# An antibody Fv against the p60 SH3b domain

The binder covers a patch of strands and loops on the SH3b domain of the probable endopeptidase p60 from Listeria grayi. The patch combines an exposed tryptophan, a loop rich in polar and charged residues, and a neighbouring lysine and tyrosine.

Target sequence: KVEKSVSATWLNVRHAPDANEKILTSLKGRTVVKVESSEANGWNKISFDNGKTGYVNGKYLSDAK

Starting design: VH: QVQLVQSGAEVKKPGASVKVSCKAFGYTFTDHYIHWVRQAPGQGLEWVGWINPDNGRAKYAQKFQGRVTMTRDTSISTAYMELSRLRSDDTAVYYCARFLTIENPEGGAVWGQGTMVTVSS VL: DIQMTQSPSSVSASVGDRVTIACRASQDISFHVNWYQQRPGKAPQLLIYAASNLQSGVPSRFSGSGSGTDFTLTINSLQPEDFATYYCQQDDGSPYTFGGGTKLEIK

Predicted complex (target, then binder):
Amino acid sequence: KVEKSVSATWLNVRHAPDANEKILTSLKGRTVVKVESSEANGWNKISFDNGKTGYVNGKYLSDAK
Amino acid sequence: QVQLVQSGAEVKKPGASVKVSCKAFGYTFTDHYIHWVRQAPGQGLEWVGWINPDNGRAKYAQKFQGRVTMTRDTSISTAYMELSRLRSDDTAVYYCARFLTIENPEGGAVWGQGTMVTVSS
Amino acid sequence: DIQMTQSPSSVSASVGDRVTIACRASQDISFHVNWYQQRPGKAPQLLIYAASNLQSGVPSRFSGSGSGTDFTLTINSLQPEDFATYYCQQDDGSPYTFGGGTKLEIK
Repeated sequence: KVEKSVSATWLNVRHAPDANEKILTSLKGRTVVKVESSEANGWNKISFDNGKTGYVNGKYLSDAK
Repeated sequence: QVQLVQSGAEVKKPGASVKVSCKAFGYTFTDHYIHWVRQAPGQGLEWVGWINPDNGRAKYAQKFQGRVTMTRDTSISTAYMELSRLRSDDTAVYYCARFLTIENPEGGAVWGQGTMVTVSS
Repeated sequence: DIQMTQSPSSVSASVGDRVTIACRASQDISFHVNWYQQRPGKAPQLLIYAASNLQSGVPSRFSGSGSGTDFTLTINSLQPEDFATYYCQQDDGSPYTFGGGTKLEIK
């Protein structure tokens, strides 16, 4: 729904909304993602790279503009 | 300054339980997972599990499932690991640690000083 | 679970030598490897994170390389304080497994 940008140098994308869950991939800073949903714990489900999905810590996402 | 301080050494008999504490200083306790790692005398490092202090959820290595419980008290910034039905091969130094995250590497890795747990008849 | 196979298990070397320690993961873990140094009776201390990044305060004679399944820690011009045990650790996912360790001893 909402586009956001990675604000850290690297951001791990995980298969579940938890910092120690298995890493699917790592996104470079300034990568633009679409936020699908937000968890109560501040994690976001995102889509990226042709519809791949995963979870990231929303603390490291900022507005894309 | 960021620091993890653990409770003192314990001597236990087989079949007993032990509860080790890990108090955090110098950072927002709920922002970082606490991992527990043990090391038997002369042996390597073995991951036991983690706890998320924000919500209390934990995950354990399979070999400890059913014998370990990780908890925390956010009011005193303290994490706990309890290991039950102790046996002699549980003799080890137990560490708590905050691991580095690639998203915020400036926080580094922080380890407690370790707690020796000795299980002997 | 991801197995981390570390070699050699021990190395004997002299001050001023160059030492390379290898770590192999049982599956592709990209760059998600950390290296720790542990002195006897002390907690491990982080040296290298994300395969090749030097932790703040760690001397530049330490370096890491590799990706995928094969990783190395290199120590150039060994100093007396470098004689310790070294561990690789994967943080690709739980359980966060460690290599078996490499003990670096004075020749």

Binder residues are labelled HC (heavy chain) or LC (light chain) and numbered sequentially along each chain; residues without a chain label belong to the target. Every structure and every effect on binding here comes from computation, not measurement.

At the start, HC Y33, HC W50 and LC Y96 surround target N20. HC I102 and HC E103 lie along the W10–N12 strand, while LC F31, LC H32 and LC D92 between them reach W10, I23 and S26. Each round mutates the current lead, the best design so far, and is compared with it.

## Round 1: HC E103V and LC Q27W

Q: What happens with valine in CDR-H3 and tryptophan in CDR-L1?

A: Predicted affinity falls sharply, and the starting design stays. HC E103 rests against L11, N12 and Y60 and hydrogen-bonds to the N12 backbone, whereas LC Q27 only grazes K22. The mutant cannot be placed reliably, so its contacts are unknown. Losing the glutamate is the likelier cause, since valine is shorter and its side chain cannot hydrogen-bond.

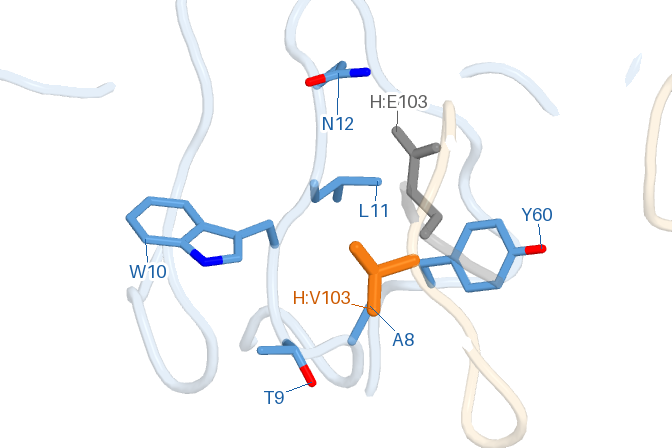
HC E103V near target L11, N12 and Y60, with the old side chain gray, the new one orange and target residues blue. Only one of the repeated predictions is pictured each time, with dashes for its possible hydrogen bonds; the text goes by what most predictions agree on, which may be fewer bonds.

## Round 2: HC N104E and LC Y96N

Q: How does the design fare with an added acid in CDR-H3 and a smaller side chain in CDR-L3?

A: The pair is computed to be favorable and joins the current lead. HC N104 hardly reaches Y60, but the longer glutamate lies against it, hydrogen-bonds to it and forms a salt bridge with target K59. LC Y96N trades packing and hydrogen bonds with N20 for a faint touch. The glutamate plausibly outweighs that loss, though neither mutation is tested alone.

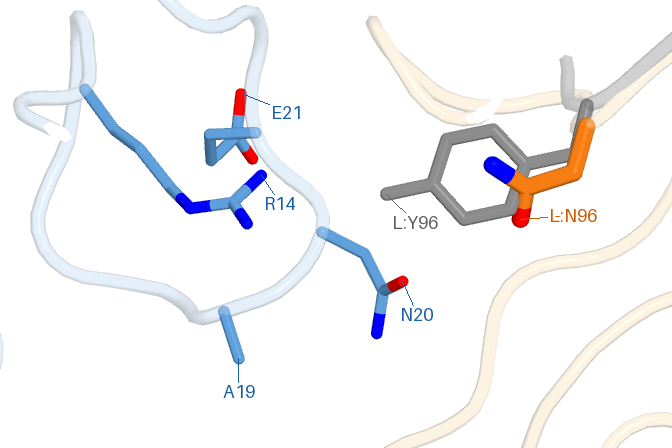
LC Y96N beside target R14, A19, N20 and E21.

## Round 3: HC W50Q, HC E104W, LC F31L and LC S94Q

Q: What follows from changing these interface residues in both chains?

A: The set is computed to be strongly unfavorable and is dropped. In the current lead, HC W50 and LC S94 hold N20, LC F31 leans on W10 and S26, and HC E104 engages K59 and Y60. No trustworthy complex emerges for the mutant. Tryptophan cannot keep the salt bridge, but the other mutations may share the blame.

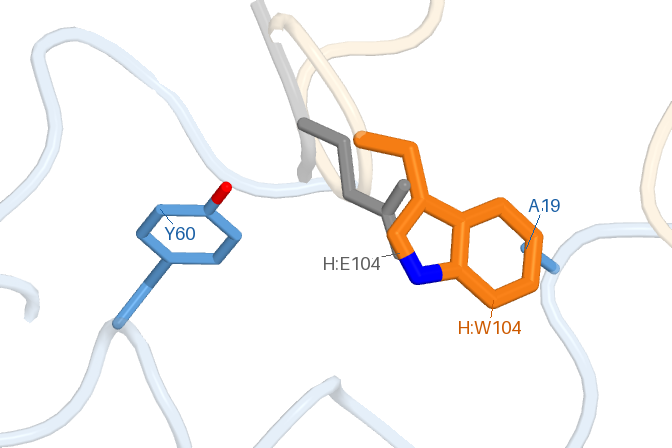
HC E104W with target A19 and Y60, the old binder superimposed on the new pose.

## Round 4: HC L100P, LC H32Y, LC D91S and LC D92Q

Q: What if CDR-H3 takes a proline, CDR-L1 a tyrosine and CDR-L3 neutral replacements for its acids?

A: Predicted affinity falls, so none is kept. LC Y32 adds a hydrogen bond to the S26 backbone. LC Q92 exchanges the K22 salt bridge for packing on K22 and I23 and another bond to the I23 backbone. Elsewhere, bonds form to N12 and N20, but LC F31 leaves W10 and S26, and LC S94 loses a bond to N20. LC S91 stays marginal. HC P100 has no lasting target contact, though proline might distort its loop.

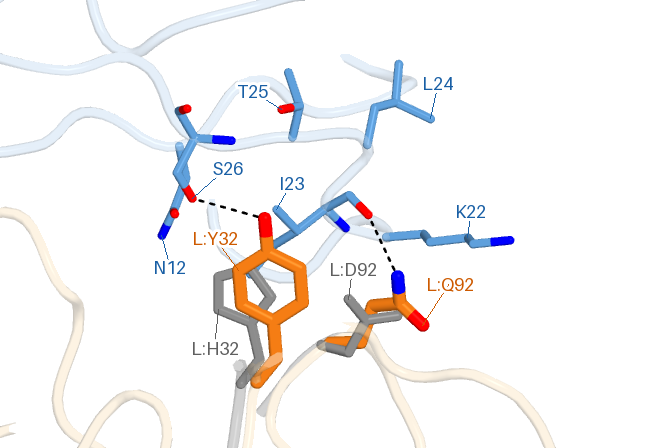
LC D92Q and LC H32Y with target K22, I23 and S26.

## Round 5: HC Y33F, HC R57D, HC L100I and LC D92L

Q: Does a set that removes a hydroxyl and alters charges make a difference?

A: Predicted affinity is about level, and the current lead stands. HC F33 still covers A19 and N20 but cannot hydrogen-bond to D18. HC R57D replaces a salt bridge to D18 with a nearby like charge. LC L92 loses the K22 salt bridge, yet keeps its backbone bond to I23 and nestles against that residue. HC I100 stays off the target. These salt bridges may contribute little, or the new packing may compensate.

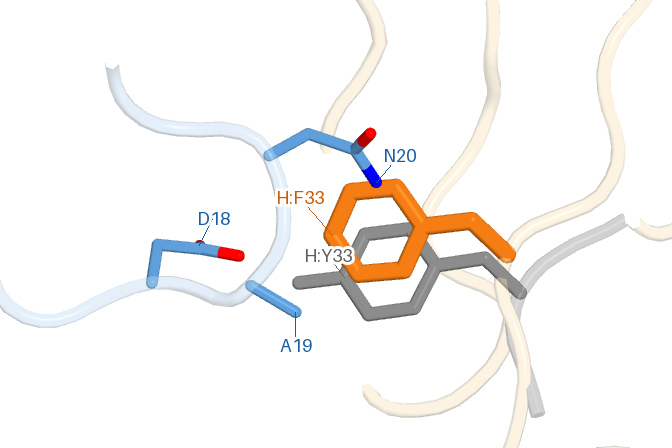
HC Y33F beside target D18, A19 and N20.

## Round 6: HC T101N and LC D92Q

Q: What do amide side chains in CDR-H3 and CDR-L3 do?

A: They are computed to be roughly neutral and are not adopted. HC N101 hydrogen-bonds to Y60, where threonine has no stable contact. LC Q92 retains the backbone bond to I23 but gives up the K22 salt bridge, and HC Y33 shifts its hydrogen bond from D18 to the A19 backbone. Gains and losses appear to cancel.

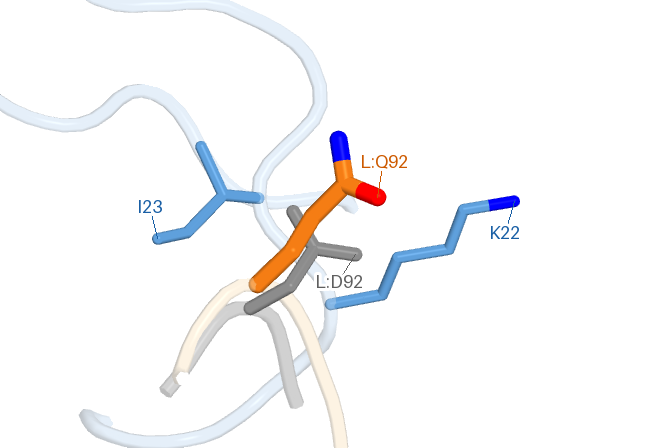
LC D92Q with target K22 and I23.

## Round 7: HC I102M and LC V33L

Q: How are hydrophobic swaps in CDR-H3 and CDR-L1 received?

A: The pair is computed to be unfavorable and is set aside. HC I102 touches both W10 and N12, while methionine keeps only W10. LC position 33 has no steady contact either way, but its neighbours suffer: LC F31 leaves W10 and S26, and LC H32 loses its bond to S26. The larger leucine may shift CDR-L1, so methionine need not be the cause.

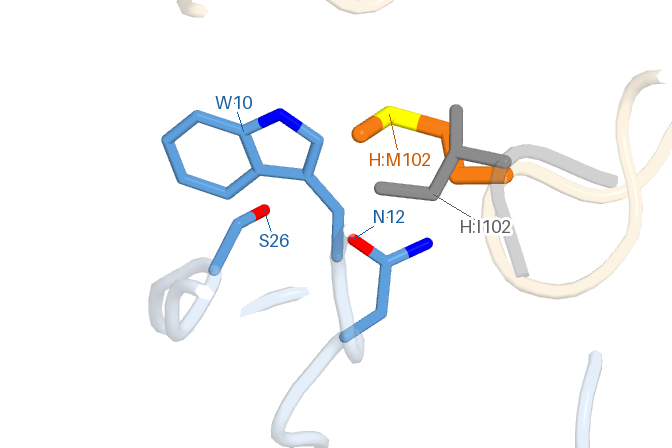
HC I102M among target W10, N12 and S26.

## Round 8: HC R57Y, HC E104M, LC H32M and LC S94H

Q: What comes of replacing charged and polar residues across the site?

A: Predicted affinity falls steeply, leaving the current lead in place. The original residues supply salt bridges from HC R57 to D18 and HC E104 to K59, plus hydrogen bonds from LC H32 to S26 and LC S94 to N20. The mutant's placement is too uncertain to read. As in round 3, HC E104 and LC S94 change together, so either could matter.

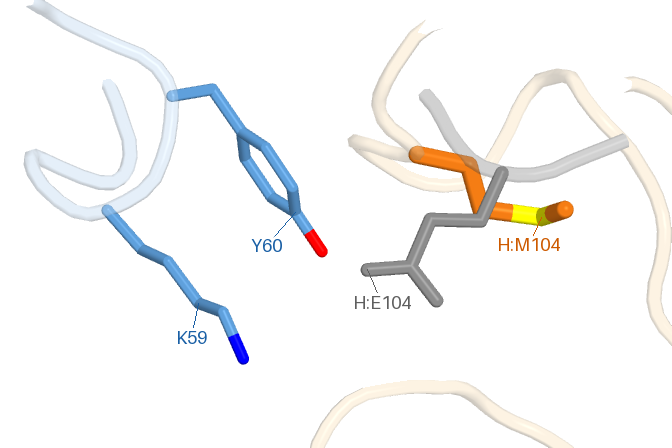
HC E104M beside target K59 and Y60.

## Round 9: HC T101N, HC I102M, LC H32Y and LC D92Q

Q: How do these previously tried mutations behave together?

A: Predicted affinity rises, and all four enter the current lead. HC N101 gains its bond to Y60, while HC M102 keeps W10 and leaves N12 to HC E103. LC Y32 preserves the histidine's contacts with I23 and S26 and also reaches the S26 backbone. LC Q92 loses the salt bridge but lies along K22 and I23, adding a bond to the I23 backbone.

These longer polar LC side chains seem suited to the target's exposed backbone. Each mutation also appears in a neutral or unfavorable set, so context probably matters and none earns sole credit.

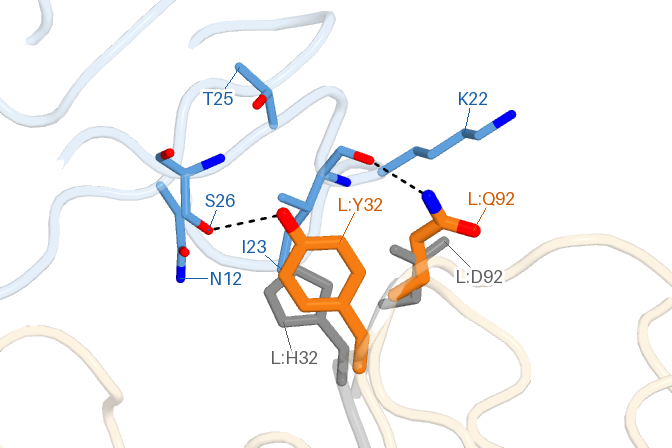
LC D92Q and LC H32Y near target K22, I23, T25 and S26.

## Round 10: HC H32Y, HC A58T, HC L100I and HC G107R

Q: What is the effect of mutations spread over the HC loops?

A: Predicted affinity hardly moves, and the set is not kept. None of these positions holds the target before or after. Elsewhere, HC M102 gains contact with N12 and HC H35 loses a hydrogen bond to N20.

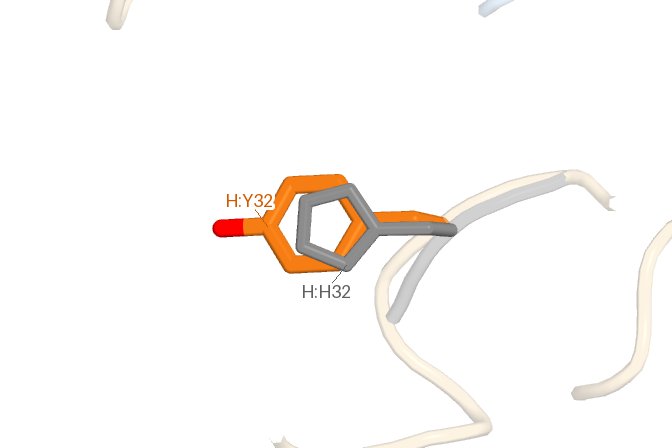
HC H32Y, with no target residue near enough to draw.

## Round 11: LC Y32F and LC N96R

Q: What if CDR-L1 loses a hydroxyl and CDR-L3 gains a positive charge?

A: This is computed to be unfavorable, and both mutations are discarded. LC F32 still meets I23 but forfeits the hydrogen bonds to S26. LC R96 bonds to N20, which the asparagine does not steadily reach here, yet brings its charge close to target R14. HC H35 also loses its bond to N20, and HC R57 its salt bridge to E21. Both the missing hydroxyl and charge repulsion are plausible causes.

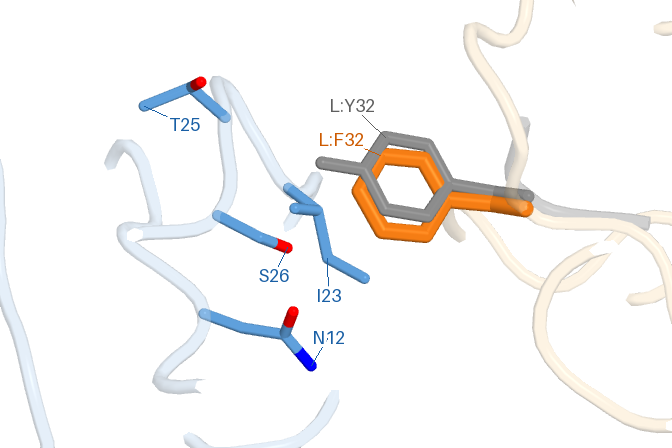
LC Y32F with target N12, I23, T25 and S26.

## Round 12: HC H32Y, HC P53A, HC L100I and LC V33L

Q: How does the design respond to changes in each HC loop and CDR-L1?

A: The set is computed to be about neutral, so the current lead remains. Neither the old nor the new residues engage the target steadily. LC V33L, part of the unfavorable pair in round 7, seems tolerated in this setting.

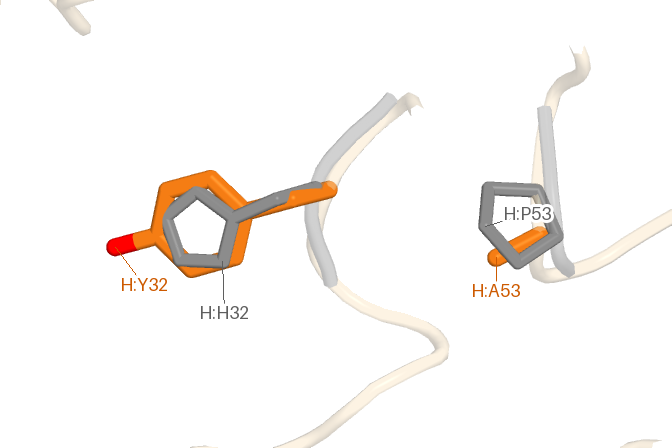
HC H32Y and HC P53A, with no target residue within drawing range.

## Round 13: HC H32Y and HC P53A

Q: What do these two do on their own?

A: Predicted affinity is again essentially unchanged, and neither is retained. Both positions stay clear of the target. HC N52 gains a bond to D18 and LC S94 one to N20, perhaps offsetting the loss of HC H35's bond to N20 and HC R57's salt bridges to D18 and E21.

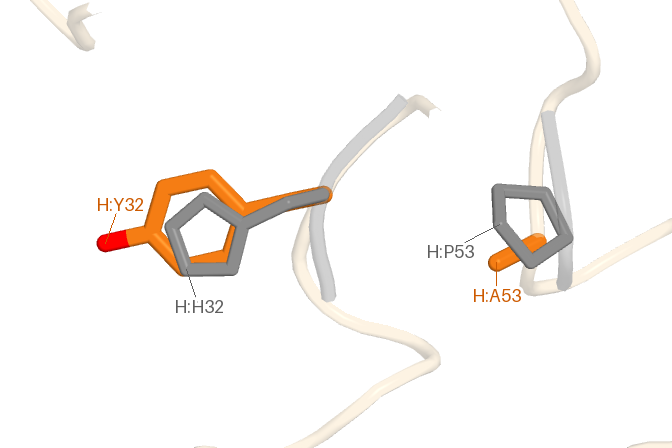
HC H32Y and HC P53A, too far from target residues for any to be drawn.

## Round 14: HC H32Y, HC W50G, HC A58T and LC D91S

Q: What happens when CDR-H2 loses its tryptophan alongside these other changes?

A: Predicted affinity rises, making this the current lead. HC W50G removes packing against N20, LC position 91 still only brushes I23, and HC Y32 and HC T58 make no lasting contact. Around them, HC N52 bonds to D18, HC M102 reaches N12 and LC S94 pairs backbones with N20, while HC Y33 and HC H35 lose hydrogen bonds.

HC H32Y and HC A58T belong to the neutral set of round 10, which points tentatively to HC W50G or LC D91S. Less bulk may let the loops settle differently, but the mutated residues' own contacts do not explain the gain.

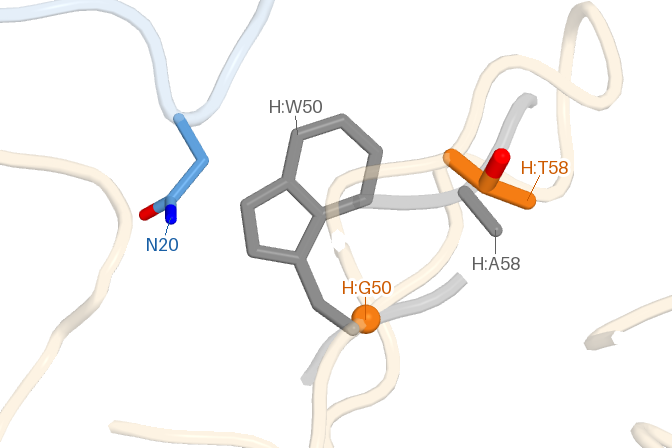
HC W50G and HC A58T with target N20.

## Round 15: HC P53T, HC L100P, HC M102P and LC Q92I

Q: What results from threonine in CDR-H2, prolines in CDR-H3 and isoleucine in CDR-L3?

A: The combination is computed to be unfavorable and is dropped. HC P102 keeps W10 but loses N12. LC I92 retains its packing and backbone pairing but lacks glutamine's side-chain bond to I23. HC positions 53 and 100 remain out of contact. Despite new contacts with D18, HC N101 loses Y60 and HC E103 no longer packs against N12, suggesting that the prolines reshape CDR-H3.

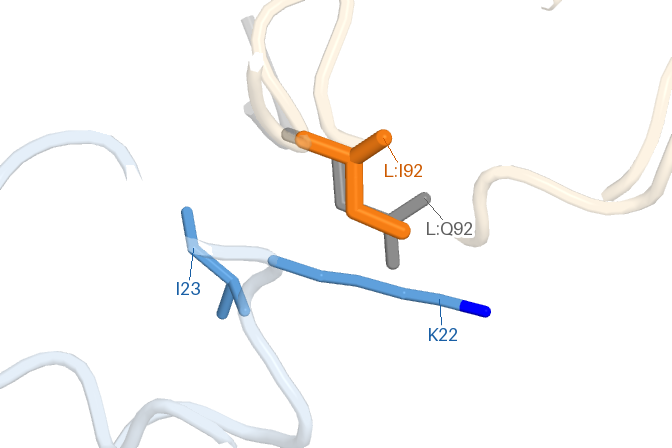
LC Q92I beside target K22 and I23.

## The final design

The best design is the round 14 lead, with predicted affinity far above the start and a confidently modelled interface. It carries HC H32Y, HC W50G, HC A58T, HC T101N, HC I102M, HC N104E, LC H32Y, LC D91S, LC D92Q and LC Y96N.

Final sequence: VH: QVQLVQSGAEVKKPGASVKVSCKAFGYTFTDYYIHWVRQAPGQGLEWVGGINPDNGRTKYAQKFQGRVTMTRDTSISTAYMELSRLRSDDTAVYYCARFLNMEEPEGGAVWGQGTMVTVSS VL: DIQMTQSPSSVSASVGDRVTIACRASQDISFYVNWYQQRPGKAPQLLIYAASNLQSGVPSRFSGSGSGTDFTLTINSLQPEDFATYYCQQSQGSPNTFGGGTKLEIK

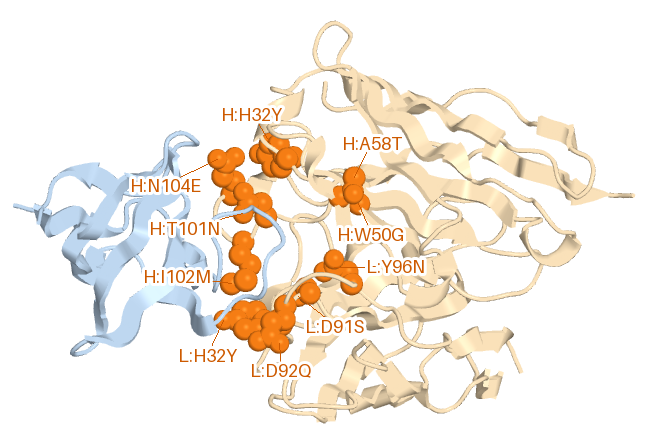
The final complex, with the target pale blue, the binder pale orange and side chains that differ from the start as orange spheres.

## What this target wants

The predictions favor an acidic CDR-H3, with HC E103 against L11, N12 and Y60, and HC E104 engaging K59 and Y60. Beside them, an amide at HC 101 bonds to Y60 and a hydrophobic side chain at HC 102 covers W10 and N12. HC D31 also pairs with target K59.

Along K22–S26, they favor side chains that both pack and hydrogen-bond to the backbone: tyrosine at LC 32 and glutamine at LC 92. Target N20 sits against aromatic HC Y33 and takes small polar partners in LC S94 and LC N96, with no apparent need for bulk at HC 50. HC N52 and HC N55 bond to D18, and HC K59 pairs with E21.

The predictions argue against replacing either CDR-H3 glutamate with a hydrophobic residue, enlarging LC S94, putting proline at HC 100 or HC 102, removing the LC Y32 hydroxyl, or placing a positive charge near target R14. Each warning is inferred from mutations made in groups, and a mutation that disappoints in one combination can belong to a favorable one in another.